Scientist: This site on glutaredoxin sets exposed aromatic rings and a proline among charged side chains of both signs. How does a nanobody cover the greasy part while satisfying the polar groups around it?

The target is: MAKVEIYTTPFCPYCERAKALLARKGIAFEEKDAPHGSQARRDAIERSGGRTTVPQIFIDGRAVGGSDDLAALERAGKLDALLTGQSGSP

The starting nanobody is: EVQLVESGGGLVQPGGSLTLSCAASGSTSSINVMAWYRQAPGKKRELVAGIFRDGDIFYMDSVKGRFTISRDNAKNSVYLQMNSLRAEDTAVYYCAAIGRGDDIPKYWGQGTLVTVSS

The two are predicted to dock like this:
């Protein structure tokens, strides 16, 4: 199973949607509290290559993007492979 | 520019029900999420439930199973059906609108008071 990290804030609808999608797939994820101005938010900006909003999702260390990006992978039928049968990570 | 108007608040006994409405007007095509927040006296404003443009719905654990969010696109309106109300649900309820790619609300209504008391 892939390692999944998600940067969030409290009371963030996009964060709740992203977490619900991961939970529906039965995937454990590490949630990192990243309110505006925190070190965790700065870490998320750096790791994503400059994206300033939450959520920011990382699968096996690679930036996937935010809630819309995760949902797009799911609609394209590509998310399961990333979470379970990741190429280069069998 | 988006305007949000809440209605439906009032006084209700524990165990009772209320339906809140939020009517959106103006440039609503920019809205991707309509959400309800609430703020009890002396507490921080907290998320309650929301509905995304594509139909995804979420509820915070404190209200799951008791509250139902729905939408009427013809009326640009979102509704919160609140059942099995408890004293801790007493708060001012705010409708909020969030754009695509934003992580905080851009527009807020003025709020509607819900009081749950014997």
């Amino acid at each position: 199973m892939a390692k999944v990290e998600i940067y969030t804030t409290p009371f963030c609808p996009y964060c709740e949607r992203a977490k619900a999608l991961l939970a529906r797939k039965g995937i454990a994820f590490e949630e990192k509290d990243a309110p505006h101005g925190s070190q965790a938010r700065r870490d998320a900006i750096e790791r994503s290559g400059g994206r300033t909003t939450v959520p920011q999702i990382f699968i096996d260390g690679r930036a996937v993007g935010g809630s819309d990006d995760l949902a797009a992978l799911e609609r394209a039928g590509k998310l399961d492979a990333l979470l379970t049968g990741q190429s280069g990570s069998p | 520019e988006v305007q949000l108007v809440e209605s439906g608040g009032g006084l209700v006994q524990p165990g009772g029900s209320l339906t809140l409405s939020c009517a959106a007007s103006g440039s609503t095509s920019s809205i991707n999420v309509m959400a309800w927040y609430r703020q009890a006296p002396g507490k921080k404003r907290e998320l309650v439930a929301g509905i995304f443009r594509d139909g995804d719905i979420f509820y915070m654990d404190s209200v799951k199973g008791r509250f139902t969010i729905s939408r009427d696109n013809a009326k640009n309106s979102v509704y919160l059906q609140m059942n099995s109300l408890r004293a801790e649900d007493t708060a001012v309820y705010y409708c909020a609108a969030i754009g695509r790619g934003d992580d905080i609300p851009k527009y807020w209504g003025q709020g509607t008071l819900v009081t749950v008391s014997s």

Colleague: Every structure and effect here comes from comparing computer predictions, with nothing measured. Numbering runs sequentially along each chain, without an antibody scheme. Mutations are always in the binder, and each mutant is compared with the template, the best design so far.

Scientist: V33 in CDR1 rests against target P13 and Y14. Would you classify V33->W as affinity-enhancing, affinity-reducing or neutral?

Colleague: Affinity-reducing, by prediction. Tryptophan keeps P13 but loses Y14, and binder L47 leaves target F11 and P13, although other contacts form. The large ring probably disturbs how the surfaces fit.

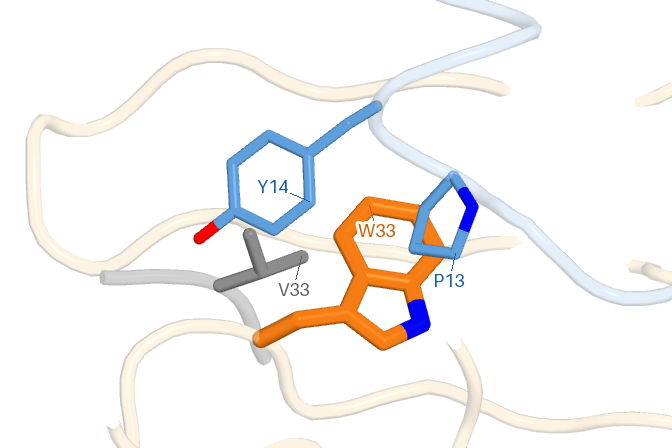
V33->W beside target P13 and Y14, with the old side chain gray, the new one orange and target residues blue. Dashes in these pictures mark polar contacts in a single prediction; the text counts only contacts that most of the models share.

Scientist: Binder N32 hydrogen-bonds to target Y14, while F52 in CDR2 covers target P13, Y14 and R17. Before I order N32->I with F52->Y, does the pair hurt binding?

Colleague: Yes, predicted binding suffers badly. No reliable pose emerges, so contacts can't explain it. Losing a hydrogen bond or burying an extra hydroxyl could each be costly.

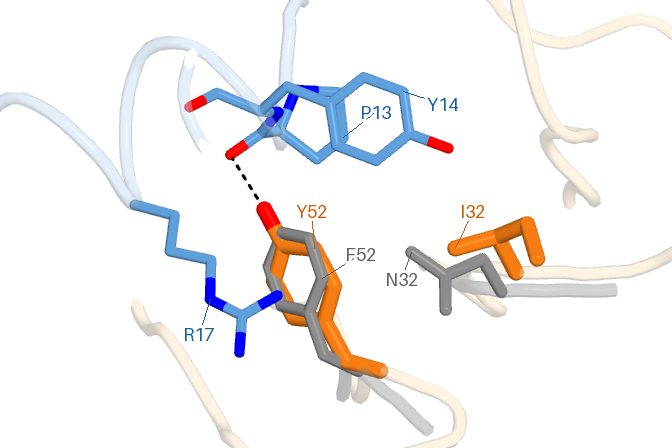
N32->I and F52->Y with target P13, Y14 and R17.

Scientist: Binder D56 lies against target R17, which F52 also touches. Any benefit from F52->Y with D56->L?

Colleague: None, it's a large predicted liability. Again the binder can't be placed with confidence. Tyrosine is common to both failures, but it never appears alone, and removing an acid beside arginine may also hurt.

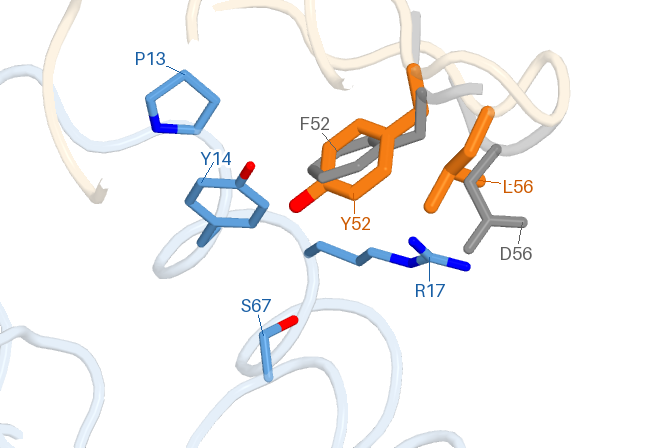
F52->Y and D56->L with target P13, Y14, R17 and S67.

Scientist: In CDR3, G101 grazes target Y14 and T53. Binder D103 forms a salt bridge with target R41, contacts T53 and V54, and hydrogen-bonds to the V54 backbone. Does G101->R with D103->E lose or gain affinity?

Colleague: It gains predicted affinity and becomes the template. R101 finds no lasting partner. E103 keeps the R41 and V54 interactions, though not T53, and binder Y37 adds packing against target F11. Glutamate's extra carbon may ease the reach, but neither mutation is isolated.

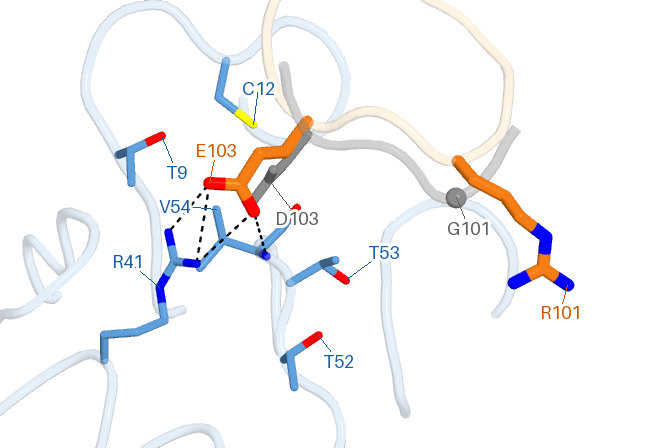
G101->R and D103->E with target residues including R41, T53 and V54.

Scientist: So E103 now holds target R41 and V54. Does E103->S leave binding better or worse?

Colleague: Worse, in the prediction. Serine only brushes target C12, P13, T53 and V54. It has no charge for the salt bridge and is probably too short for the backbone hydrogen bond.

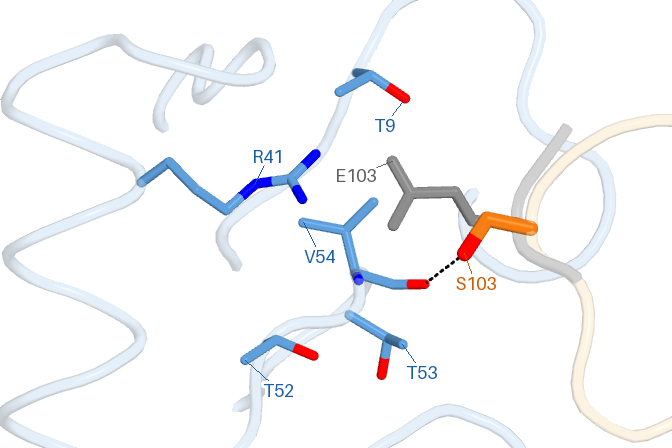
E103->S with target T9, R41, T52, T53 and V54.

Scientist: Take V33, on target P13 and Y14, together with E103, on target R41 and V54. What's the effect of V33->W plus E103->D?

Colleague: Negative, and the predicted loss is large. There is no trustworthy pose to inspect. Tryptophan already hurts alone, and shortening the acid may compound that.

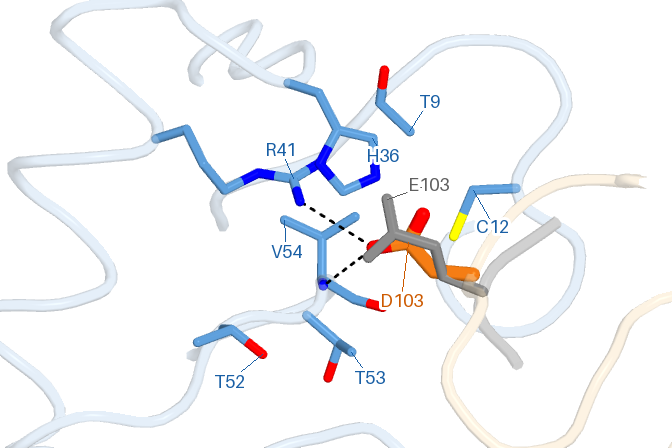
E103->D with target residues including H36, R41 and V54.

Scientist: Back to binder N32 and its hydrogen bond to target Y14. How would you classify N32->D?

Colleague: As predicted to enhance affinity, so it joins the template. Aspartate keeps the bond and also leans against Y14, although the backbone of binder G99 loses its bond to that tyrosine. A carboxylate probably accepts the phenol's hydrogen bond more strongly than an amide does.

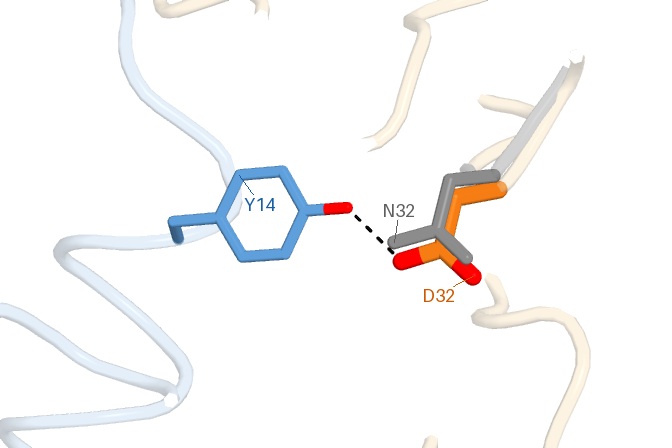
N32->D beside target Y14.

Scientist: Binder D54 pairs with target R17, and V33 still sits on target P13 and Y14. Before V33->W with D54->M goes on the order sheet, does it hurt?

Colleague: Yes, computed binding suffers severely, and the pose is too uncertain to read. Methionine can't form a salt bridge, which plausibly adds to the cost of tryptophan.

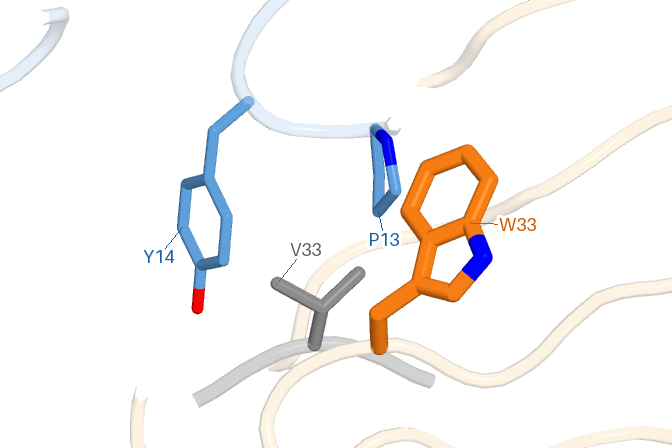
V33->W beside target P13 and Y14.

Scientist: Binder I98 touches target P13, while R101 has no stable contact. Any benefit from I98->L with R101->G?

Colleague: Yes, a predicted benefit, and both enter the template. Leucine stays on P13, the restored glycine's backbone hydrogen-bonds to target Y14, and binder E103 regains target T53. Glycine may let the loop settle, or leucine may fit the proline better. The pair doesn't tell us which.

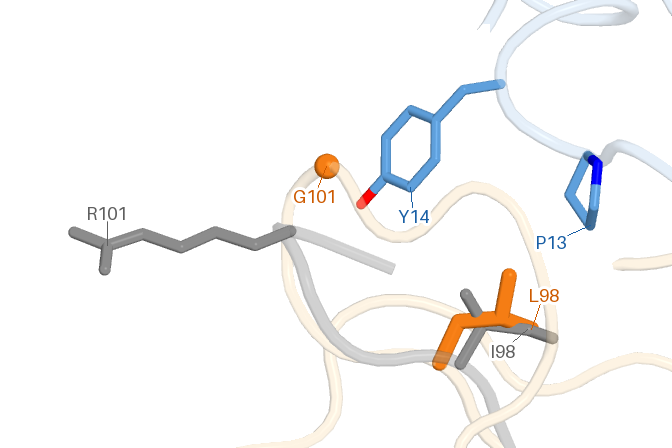
I98->L and R101->G with target P13 and Y14.

Scientist: Binder D32 hydrogen-bonds to target Y14, and G99 just skims it. Could you tell me whether D32->T with G99->A loses or gains affinity?

Colleague: It loses predicted affinity. Threonine still bonds to Y14 and alanine still skims it, but the backbone bond from binder G101 disappears. A neutral partner for the tyrosine may be weaker, or the added methyl at 99 may constrain the loop.

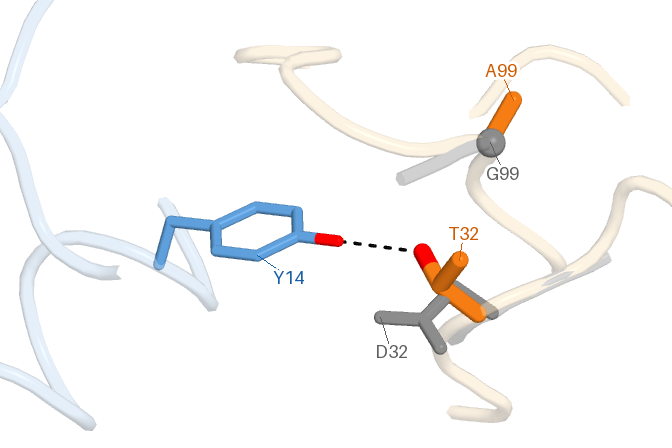
D32->T and G99->A beside target Y14.

Scientist: Suppose two acids turn hydrophobic: D32, bonded to target Y14, and E103, on target R41, T53 and V54. Is binding better or worse with D32->V and E103->M?

Colleague: Far worse, as modelled. Valine lies against Y14 and methionine against T53 and V54, but the acids' hydrogen bonds and salt bridge are gone. The backbone bond to Y14 moves from binder G101 to G99. Packing alone apparently can't replace the polar interactions.

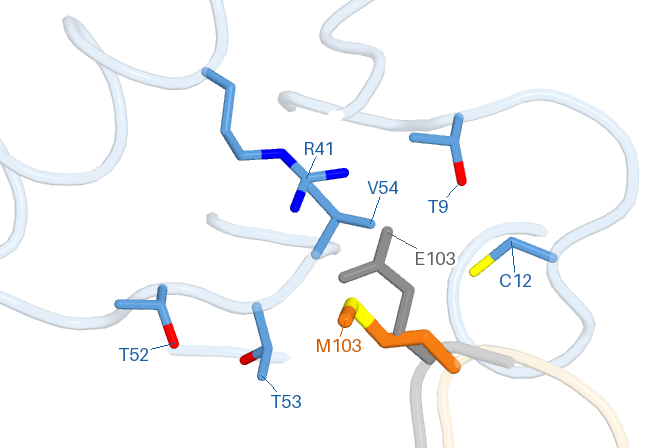
E103->M with target residues including R41, T53 and V54.

Scientist: Binder T28 makes no persistent contact, and I104 hardly reaches target F11. What does T28->I with I104->D do to binding?

Colleague: The predicted effect is positive, so this becomes the template. I28 still has no regular partner, but D104 hydrogen-bonds to target H36, and binder E103 now does too. Those bonds are the likelier explanation, though an indirect effect of I28 remains possible.

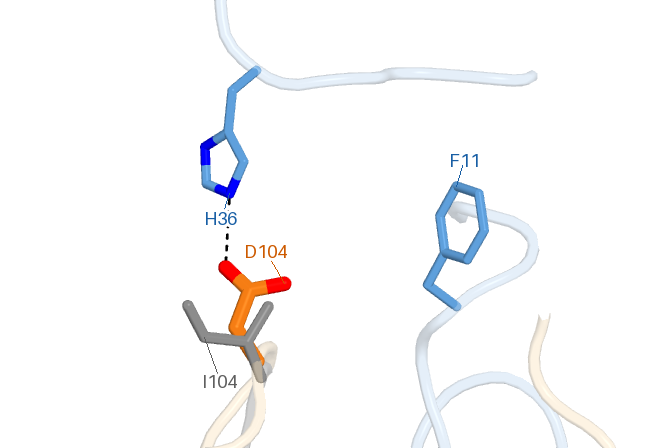
I104->D with target F11 and H36.

Scientist: Binder V33 contacts target P13 and Y14, and A35 lightly touches P13. Which class does V33->I with A35->N fall into?

Colleague: Strongly affinity-reducing, by prediction. The contacts are essentially unchanged, so they don't explain it. Both side chains grow, and there may be little spare room near the proline.

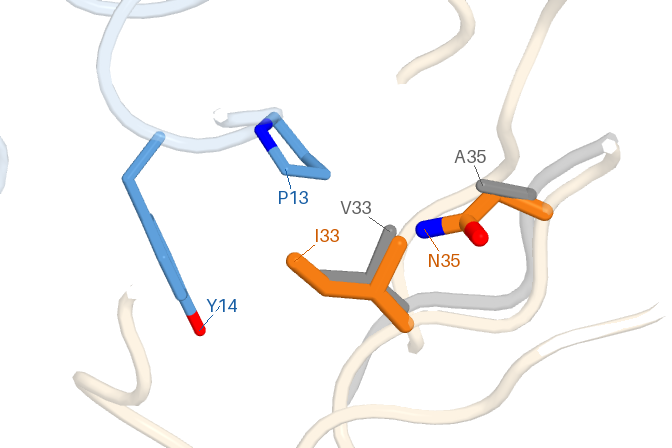
V33->I and A35->N with target P13 and Y14.

Scientist: In this template, D56 both rests on target R17 and salt-bridges to it, while binder R100 pairs with target D68. Before I order D56->S with R100->K, does it hurt?

Colleague: Yes, binding is expected to suffer. Serine makes a hydrogen bond to R17, and lysine only grazes target Y14 and D68. Losing both salt bridges is the likely cost. Lysine keeps the charge, but perhaps lacks arginine's reach and forked geometry.

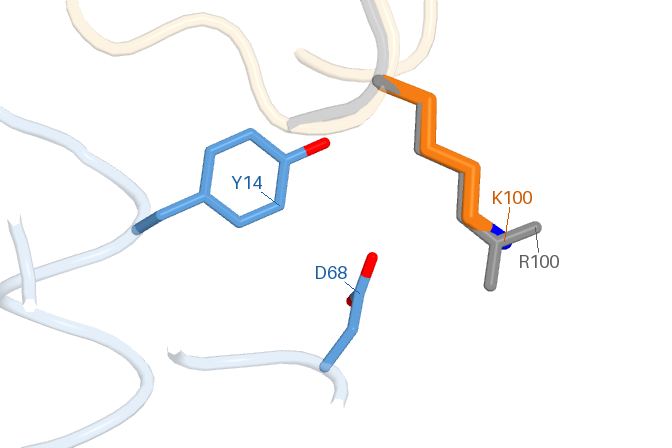
R100->K with target Y14 and D68.

Scientist: The backbone of binder G101 bonds to target Y14, and E103 engages target H36, R41, T53 and V54. Any benefit from G101->Y with E103->D?

Colleague: None, it's a major liability in the prediction. Y101 loses the backbone bond and scarcely meets target T53 and D68. D103 keeps everything except H36. The loop may need glycine's flexibility, glutamate's length, or both.

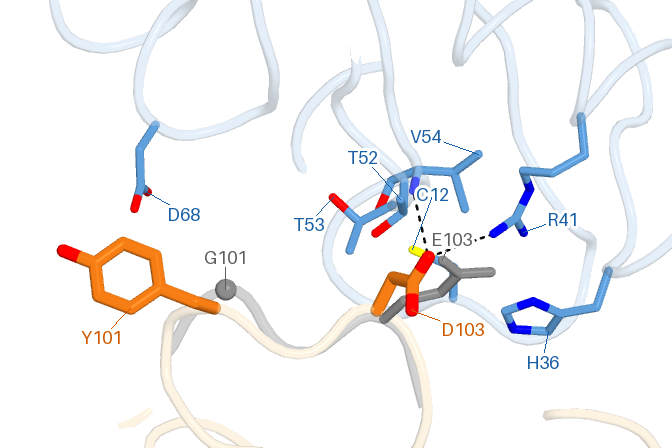
G101->Y and E103->D with target residues including H36, R41, T53 and D68.

Scientist: Binder D32 bonds to target Y14, next to V33 on target P13 and Y14. Does D32->I with V33->W gain or lose affinity against the template?

Colleague: It loses a great deal of predicted affinity, and the pose shifts. I32 touches Y14 without a hydrogen bond, and W33 keeps only P13. Binder L47 and F58 come off that proline despite new contacts elsewhere, suggesting that the hydrophobic patch no longer seats properly.

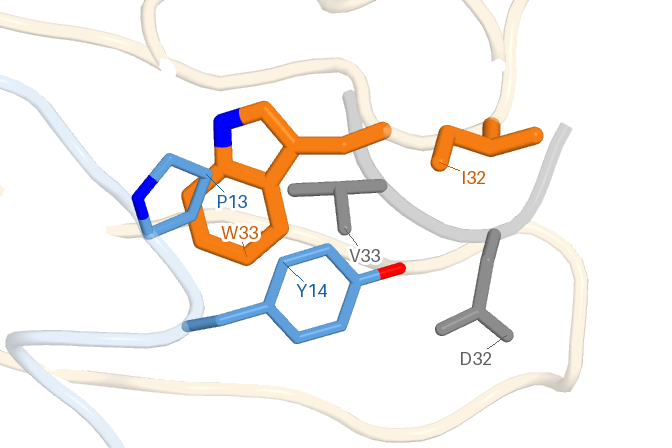
D32->I and V33->W with target P13 and Y14.

Scientist: What about a smaller ring where V33 meets target P13 and Y14? Does V33->F leave binding better or worse?

Colleague: Far worse, by prediction. Like tryptophan, phenylalanine keeps P13 and loses Y14. Binder D56, F58 and M60 also lose packing against target R17, P13 and E16 respectively, while binder E46 picks up target F11. The ring probably props the surfaces apart.

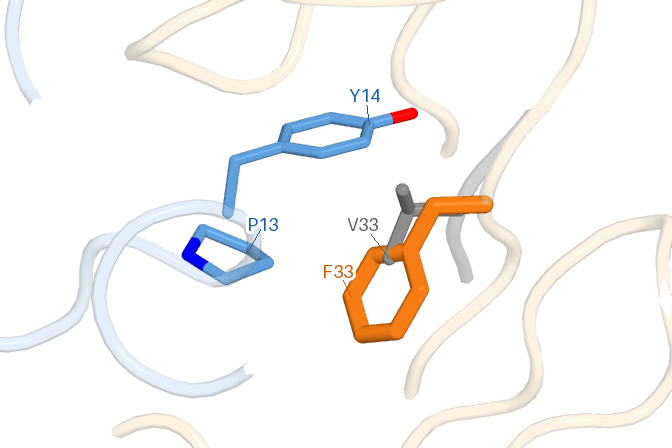
V33->F beside target P13 and Y14.

Scientist: Binder R100 pairs with target D68, and D104 bonds to target H36. What's the effect of R100->D with D104->G?

Colleague: Negative, with a large computed loss. D100 only brushes target Y14, G104 has no steady partner, and binder E103 also loses H36. The missing bonds probably account for it, perhaps along with repulsion from D68.

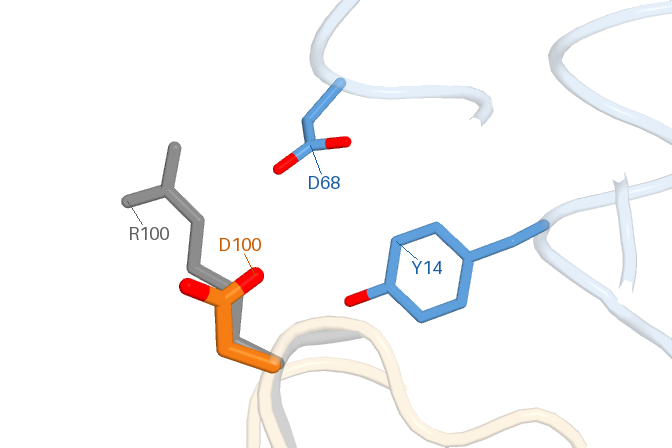
R100->D with target Y14 and D68.

Scientist: Which design comes out best overall?

Colleague: The template carrying T28->I, N32->D, I98->L, D103->E and I104->D, with position 101 back at glycine. It is predicted to bind far better than the start, and its modelled interface is confident.

Its sequence is: EVQLVESGGGLVQPGGSLTLSCAASGSISSIDVMAWYRQAPGKKRELVAGIFRDGDIFYMDSVKGRFTISRDNAKNSVYLQMNSLRAEDTAVYYCAALGRGDEDPKYWGQGTLVTVSS

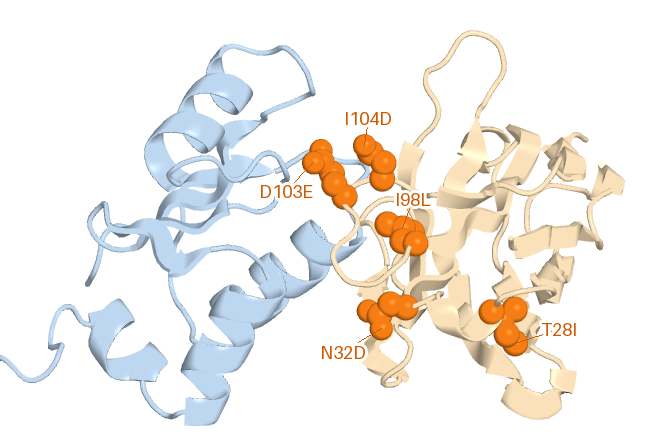
The final complex, with the target pale blue, the binder pale orange and side chains that differ from the start as orange spheres.

Scientist: So what does this target want from a binder?

Colleague: The predictions favor a close hydrophobic fit over target F11, P13 and Y14, supplied by binder V33, Y37, L47, F52, F58 and L98. Position 33 does best as compact valine. Target Y14 also takes hydrogen bonds, with aspartate preferred at 32 and a glycine backbone at 101.

Around that patch, they favor complementary polar groups with enough reach: binder D54 and D56 for target R17, arginine at 100 for target D68, glutamate at 103 for target R41, H36 and the V54 backbone, and aspartate at 104 for target H36. Many of these preferences rest on paired mutations, so the firmest concern positions 32, 33 and 103.

They argue against aromatic rings at 33, extra bulk at 33 and 35 together, and trading the interface's charged side chains for greasy or short neutral ones.